# Point mutations in a nanobody designed against a Poribacteria anti-sigma factor antagonist

Target sequence: MAVNVRHRDNVVILELNGKIFGPAALEFKRAFEEQIASCAGTPKFLVDFADVTIMGSSGLGALTGAYVSVEQKGGLVAIINVGPNIQNLMIRSKLVEQFEPFDSEEEAIDALNAE

Starting nanobody (VHH) sequence: QVQLVESGGGLVQAGGSLRLSCAASGFKIWILTMYWYRQAPGKEREWVAAISPVGDTTEYADSVKGRFTISRDNAKNTVYLQMNSLKPEDTAVYYCYVKMRRDYWGQGTQVTVSA

Folding the sequences together gives this model.
């Protein structure tokens, strides 16, 4: 599975796994969209990159499309465990300032729920 | 817990130099614009400097241009302010700042420049 979905304290946690391009990027996109559609309240998402080795343009597209959808509903997308290669990819793709980059799952959940 | 902790302030004679540090914890700075502000006694807090996520763009208030240099070390999750040619009017509490959905301020570090 390119993505595992967990829930903790009203936060939807998407754990990305492996190489996120092609069919895997579509799997990620659809999982994110399903979770956004299921939110009754303000959507709160955490994307965990710990096990991501490669992300392609389709994976970035899924991430940015989900950000727009979540933001339109007044929600938030936090990120954790982004490795150097994915950091560089996001910077080169000008995906700065869109995501909240926390140190850990616990810090992200605390921040997402602080209001 | 998201925190910004400033250090490196102190008492210095006019013409002297100080280097301030801002250590971030609870979040990662690599995707964020980082800022320095200051507040002199009896005055409003004012912007001093900003640095882009990769450090390739820096901006300064006119009052400090040519004397102050903002820098960052994303691997150390730390922002710096090198202050040269200090003047008595630079006397203030200096704050590190970042904006995500919320505004995060450090507690500040006192800089005192004697004539």

The target was an anti-sigma factor antagonist from a Poribacteria bacterium. The site centred on its loop from Leu95 to Asp103, with which the nanobody's CDR1 made backbone hydrogen bonds. Beside this loop, target Ile79, Val82, Gln87, Met90 and Ile91 formed a largely nonpolar patch around binder Trp30. CDR2 lay near target Ile91 and Val96, while CDR3 reached target Leu76, Glu100 and Ala114.

All structures and outcomes were computed predictions, and none was checked by experiment. Each round tested one mutation on the reference, the best design up to that point. Residues are numbered sequentially along each chain, not by an antibody scheme.

## Round 1: I31M

As a result of I31M, predicted affinity toward the target was gained. In CDR1, Ile31 had rested against target Leu95, Val96 and Pro101. Met31 exchanged the Leu95 contact for target Ile79 and Phe99 and kept the backbone hydrogen bond with target Glu97. The longer, unbranched side chain probably reached further into this hydrophobic surface. I31M entered the reference.

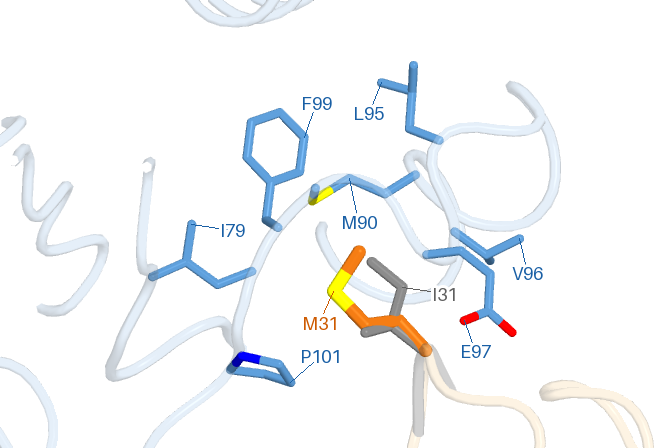
I31M, with the old side chain in gray, the new one in orange and target residues, including Ile79, Val96, Phe99 and Pro101, in blue. Only one of the repeated predictions is pictured each time, with dashes for its possible hydrogen bonds; the discussion ignores those that don't recur across predictions.

## Round 2: T33D

The modelled interface after T33D was plausibly far less stable. Thr33 of CDR1 had formed a hydrogen bond with target Glu97, whereas the variant could not be placed reliably on the target. Aspartate likely replaced a hydrogen-bond donor with a charge that repelled the glutamate.

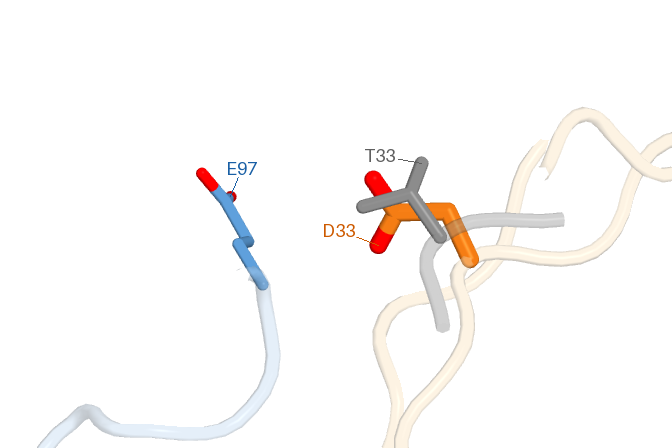
T33D beside target Glu97.

## Round 3: K28R

For K28R, predicted binding to the target was about steady. At this CDR1 position, both residues formed a salt bridge with target Asp103 and a backbone hydrogen bond with target Pro101. Either positive group appeared to serve, and the reference kept Lys28.

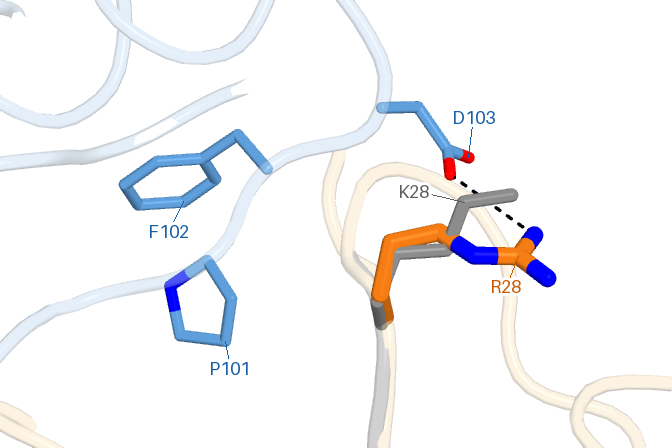
K28R with target Pro101, Phe102 and Asp103.

## Round 4: F27K

On this prediction, F27K would make binding much weaker. The ring of Phe27 in CDR1 had lain against target Phe102, and the lysine variant gave no dependable model of the complex. A flexible, charged side chain was presumably a poor partner for that aromatic surface.

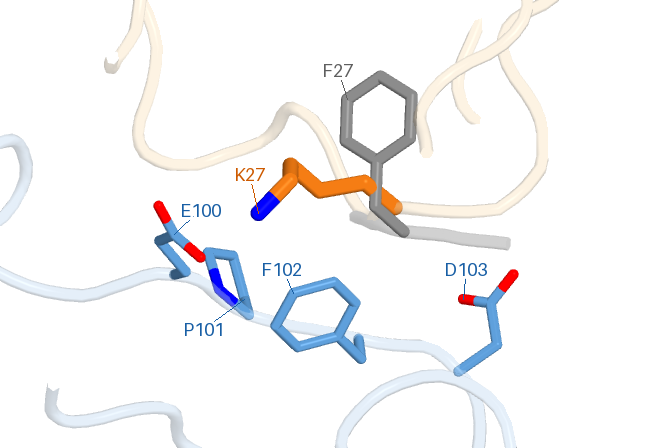
F27K alongside target Glu100 to Asp103.

## Round 5: R102Y

Upon R102Y, the complex was predicted to form less readily. Arg102 in CDR3 had contacted target Ala114 and donated a hydrogen bond to the backbone of target Glu115. Tyrosine touched both residues and bonded to the Ala114 backbone instead. These similar contacts did not explain the decline.

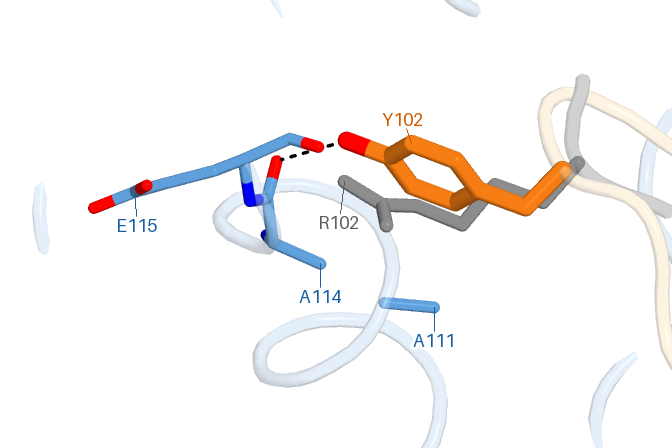
R102Y near target Ala111, Ala114 and Glu115.

## Round 6: P53L

As a result of P53L, computed affinity was lost. Pro53 in CDR2 had touched target Val96, and leucine kept that contact while also reaching target Ile91. The added nonpolar contact may have been outweighed by crowding from the larger side chain.

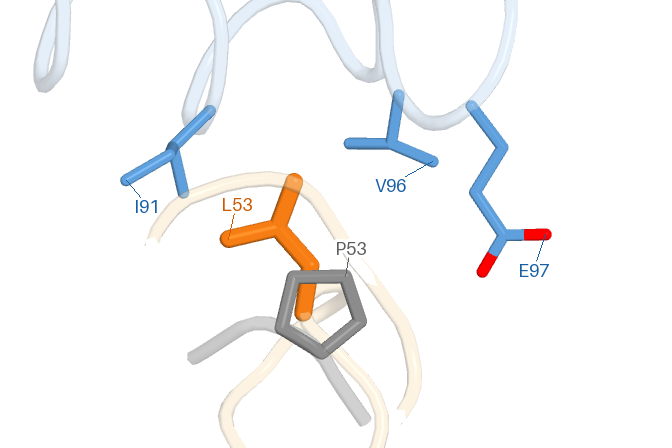
P53L with target Ile91, Val96 and Glu97.

## Round 7: G55D

After G55D, the predicted interface was plausibly more stable. Neither glycine nor aspartate at this CDR2 position made a persistent contact with the target, although neighbouring binder Val54 gained one with target Val96. The benefit may therefore have been indirect, through the shape of the loop. The reference became I31M+G55D.

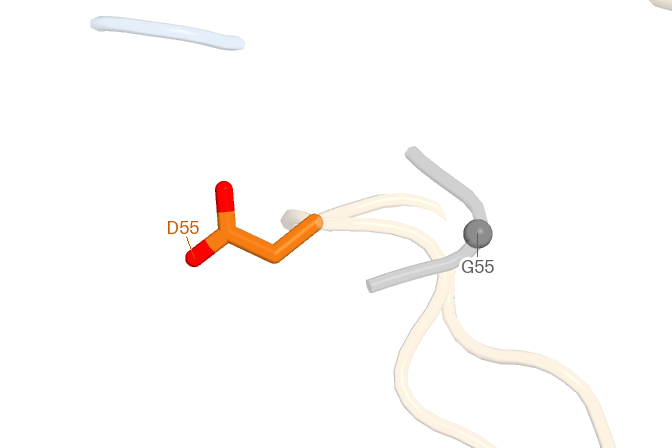
G55D, with the old binder laid onto the new pose and no target residue close enough to be drawn.

## Round 8: M31E

For M31E, expected binding was far lower. Binder Met31 had sat among target Ile79, Val96, Phe99 and Pro101, and no trustworthy arrangement emerged with glutamate. The two side chains have similar reach, so the likely cause was the cost of burying a carboxylate among nonpolar groups.

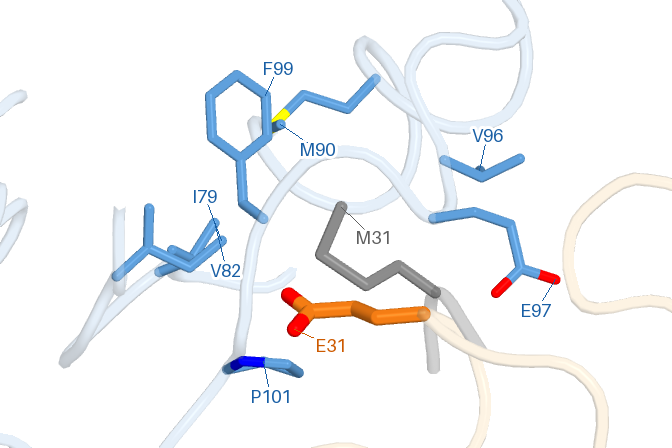
M31E laid onto the earlier design's pose, among target residues including Ile79, Val96, Phe99 and Pro101.

## Round 9: R102L

On this prediction, R102L would make binding stronger. Binder Arg102 had rested on target Ala114, which leucine only grazed. Elsewhere, binder Met100 gained a contact with target Phe102, and binder Val54 lost its contact with target Val96. Leucine may have let CDR3 settle better than arginine or tyrosine did, since its own contacts offered no explanation. The reference became I31M+G55D+R102L.

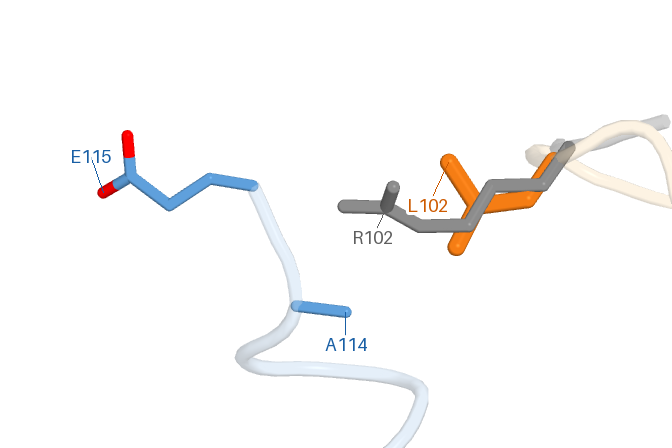
R102L near target Ala114 and Glu115.

## Round 10: G26P

Upon G26P, the modelled complex formed much less readily. The backbone of Gly26 in CDR1 had been hydrogen-bonded to target Asp103. Proline lost this bonding and lay against target Phe102 and Glu107. Binder Lys28 and Trp30 picked up contacts, but binder Gln1, Val2 and Phe27 lost interactions with target Glu107, Phe102 and Asp103, respectively. Proline's rigid ring and missing amide hydrogen probably disrupted the pairing of the two backbones.

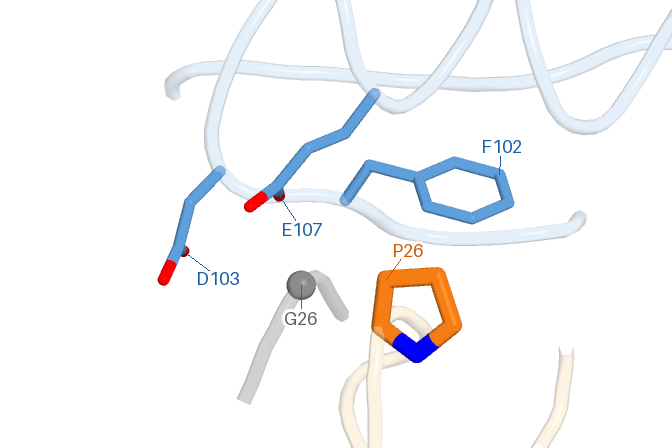
G26P with target Phe102, Asp103 and Glu107.

## Round 11: W30N

As a result of W30N, much of the predicted affinity was lost. Trp30 in CDR1 had spanned target Ile79, Val82 and the helical residues Gln87, Met90 and Ile91. The variant's position on the target was left uncertain. Small, polar asparagine presumably could not cover the patch as the broad indole ring had.

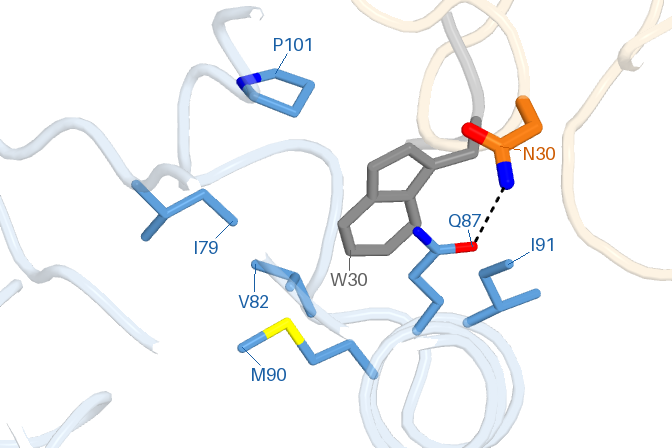
W30N amid target Ile79, Val82, Gln87, Met90, Ile91 and Pro101.

## Round 12: P53Y

The computed interface after P53Y was plausibly much less stable. Tyrosine retained proline's contact with target Val96, reached target Lys94 and formed a hydrogen bond to the backbone of target Leu95. However, binder Met31 lost its backbone bond with target Glu97, and binder Met100 left target Phe102. As with leucine, bulk seemed the problem, here perhaps enough to displace the other loops.

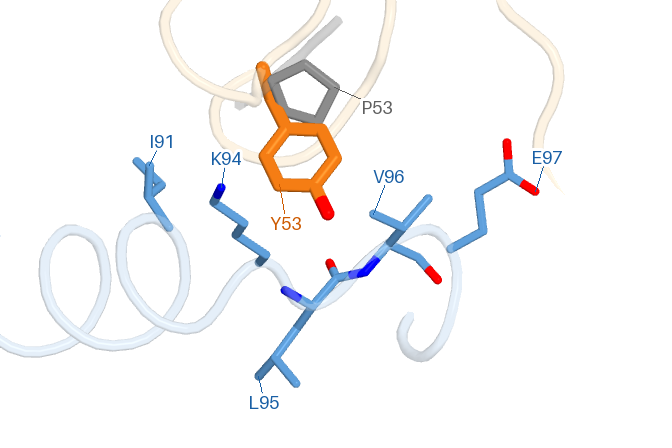
P53Y with target Ile91 and Lys94 to Glu97.

## Round 13: Y104V

For Y104V, modelled binding was sharply lower. Tyr104 in CDR3 had only brushed target Ala111, and valine made no lasting target contact. Binder Phe27 lost its backbone hydrogen bond to target Asp103, while binder Val54 regained target Val96. So slight a direct contact hardly explained the loss, and the tyrosine may instead have supported the nanobody's own loops.

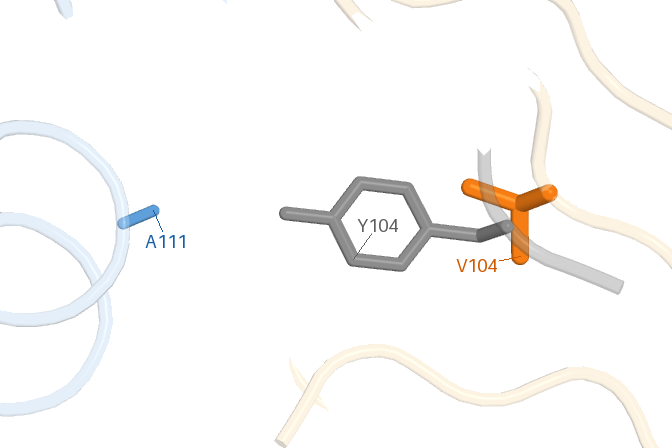
Y104V near target Ala111.

## Round 14: K28I

On this prediction, K28I would make binding far weaker. Isoleucine kept the backbone bond with target Pro101 and still touched target Asp103, but could not form the salt bridge. Binder Phe27 also lost its bond to that aspartate, although binder Val54 gained contact with target Val96. Together with the tolerance of arginine, this suggested that positive charge mattered here.

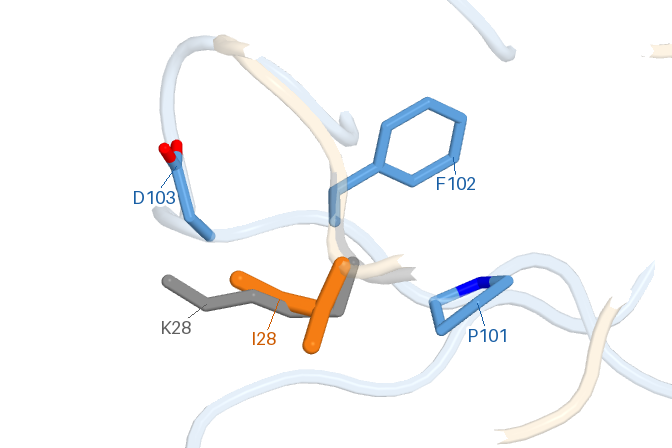
K28I with target Pro101, Phe102 and Asp103.

## Round 15: G26Y

Upon G26Y, the complex was expected to form about as readily. Tyrosine preserved glycine's backbone hydrogen bonds with target Asp103 and added a contact with target Glu107. The contrast with proline implied that backbone bonding mattered more here than side-chain size. The reference kept Gly26.

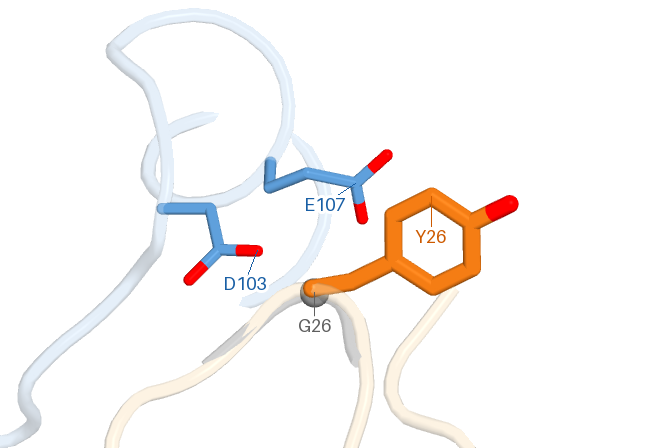
G26Y beside target Asp103 and Glu107.

## Round 16: F27G

As a result of F27G, predicted affinity fell. Binder Phe27 had contacted target Phe102 and bonded through its backbone to target Asp103, whereas glycine only skimmed these residues and target Pro101. New contacts of binder Lys28 with target Pro101 and binder Val54 with target Val96 apparently did not compensate for the missing ring.

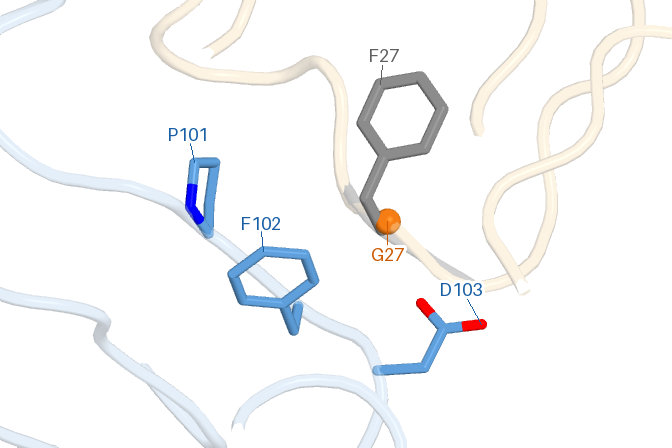
F27G facing target Pro101, Phe102 and Asp103.

## Round 17: P53A

The modelled interface after P53A was plausibly about as stable as before. Alanine touched target Val96 just as proline had. Given the losses with leucine and tyrosine, small size seemed more important at this CDR2 position than the proline ring. The reference kept Pro53.

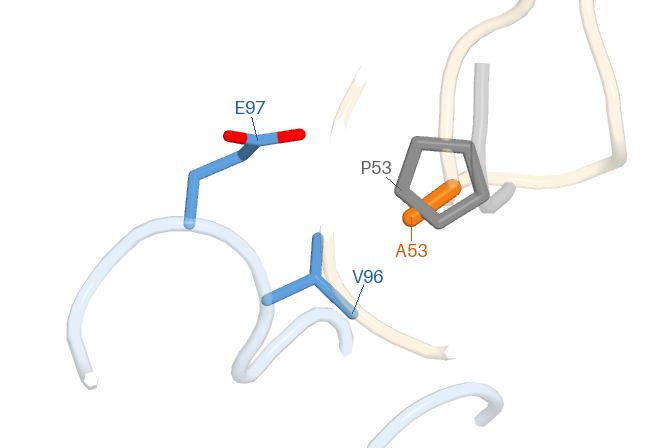
P53A beside target Val96 and Glu97.

## Round 18: F27N

For F27N, predicted binding was far lower. Asparagine gave up phenylalanine's packing against target Phe102 and its backbone bond to target Asp103, leaving only glancing contacts, while binder Val54 gained target Val96. Asparagine and lysine both fared worse than glycine, suggesting that a polar side chain added a penalty beyond removal of the ring.

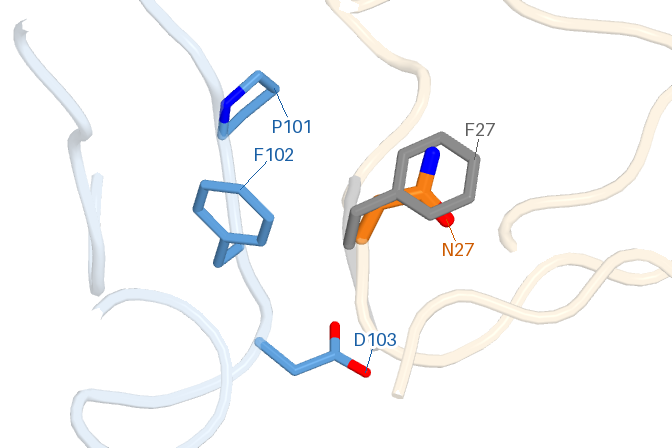
F27N facing target Pro101, Phe102 and Asp103.

## I31M+G55D+R102L and the preferences of the site

The best design was I31M+G55D+R102L. Its interface was modelled with confidence, and its predicted binding was far better than that of the starting nanobody.

Final sequence: QVQLVESGGGLVQAGGSLRLSCAASGFKIWMLTMYWYRQAPGKEREWVAAISPVDDTTEYADSVKGRFTISRDNAKNTVYLQMNSLKPEDTAVYYCYVKMRLDYWGQGTQVTVSA

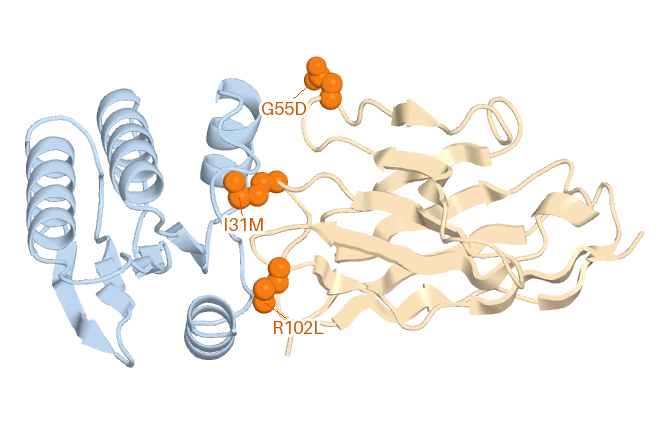
The whole final complex, with the target in pale blue, the binder in pale orange and the I31M+G55D+R102L side chains as orange spheres.

The predictions favored an interface carried by CDR1, with its backbone bonded to target Glu97, Pro101 and Asp103. On the binder, they favored aromatic Phe27 against target Phe102, a large ring such as Trp30 on the patch around target Met90, and flexible, nonpolar Met31 reaching target Ile79 and Phe99. The acidic residues were best met by lysine or arginine at binder position 28, opposite target Asp103, and by neutral, hydrogen-bonding Thr33, opposite target Glu97.

Outside CDR1, the predictions favored a small residue at binder position 53, together with Asp55, Leu102 and Tyr104, which probably acted indirectly. They disfavored proline at binder position 26, small or polar replacements for the rings at 27 and 30, loss of the positive charge at 28, acids at 31 or 33, and bulk at 53, even when that bulk added contacts.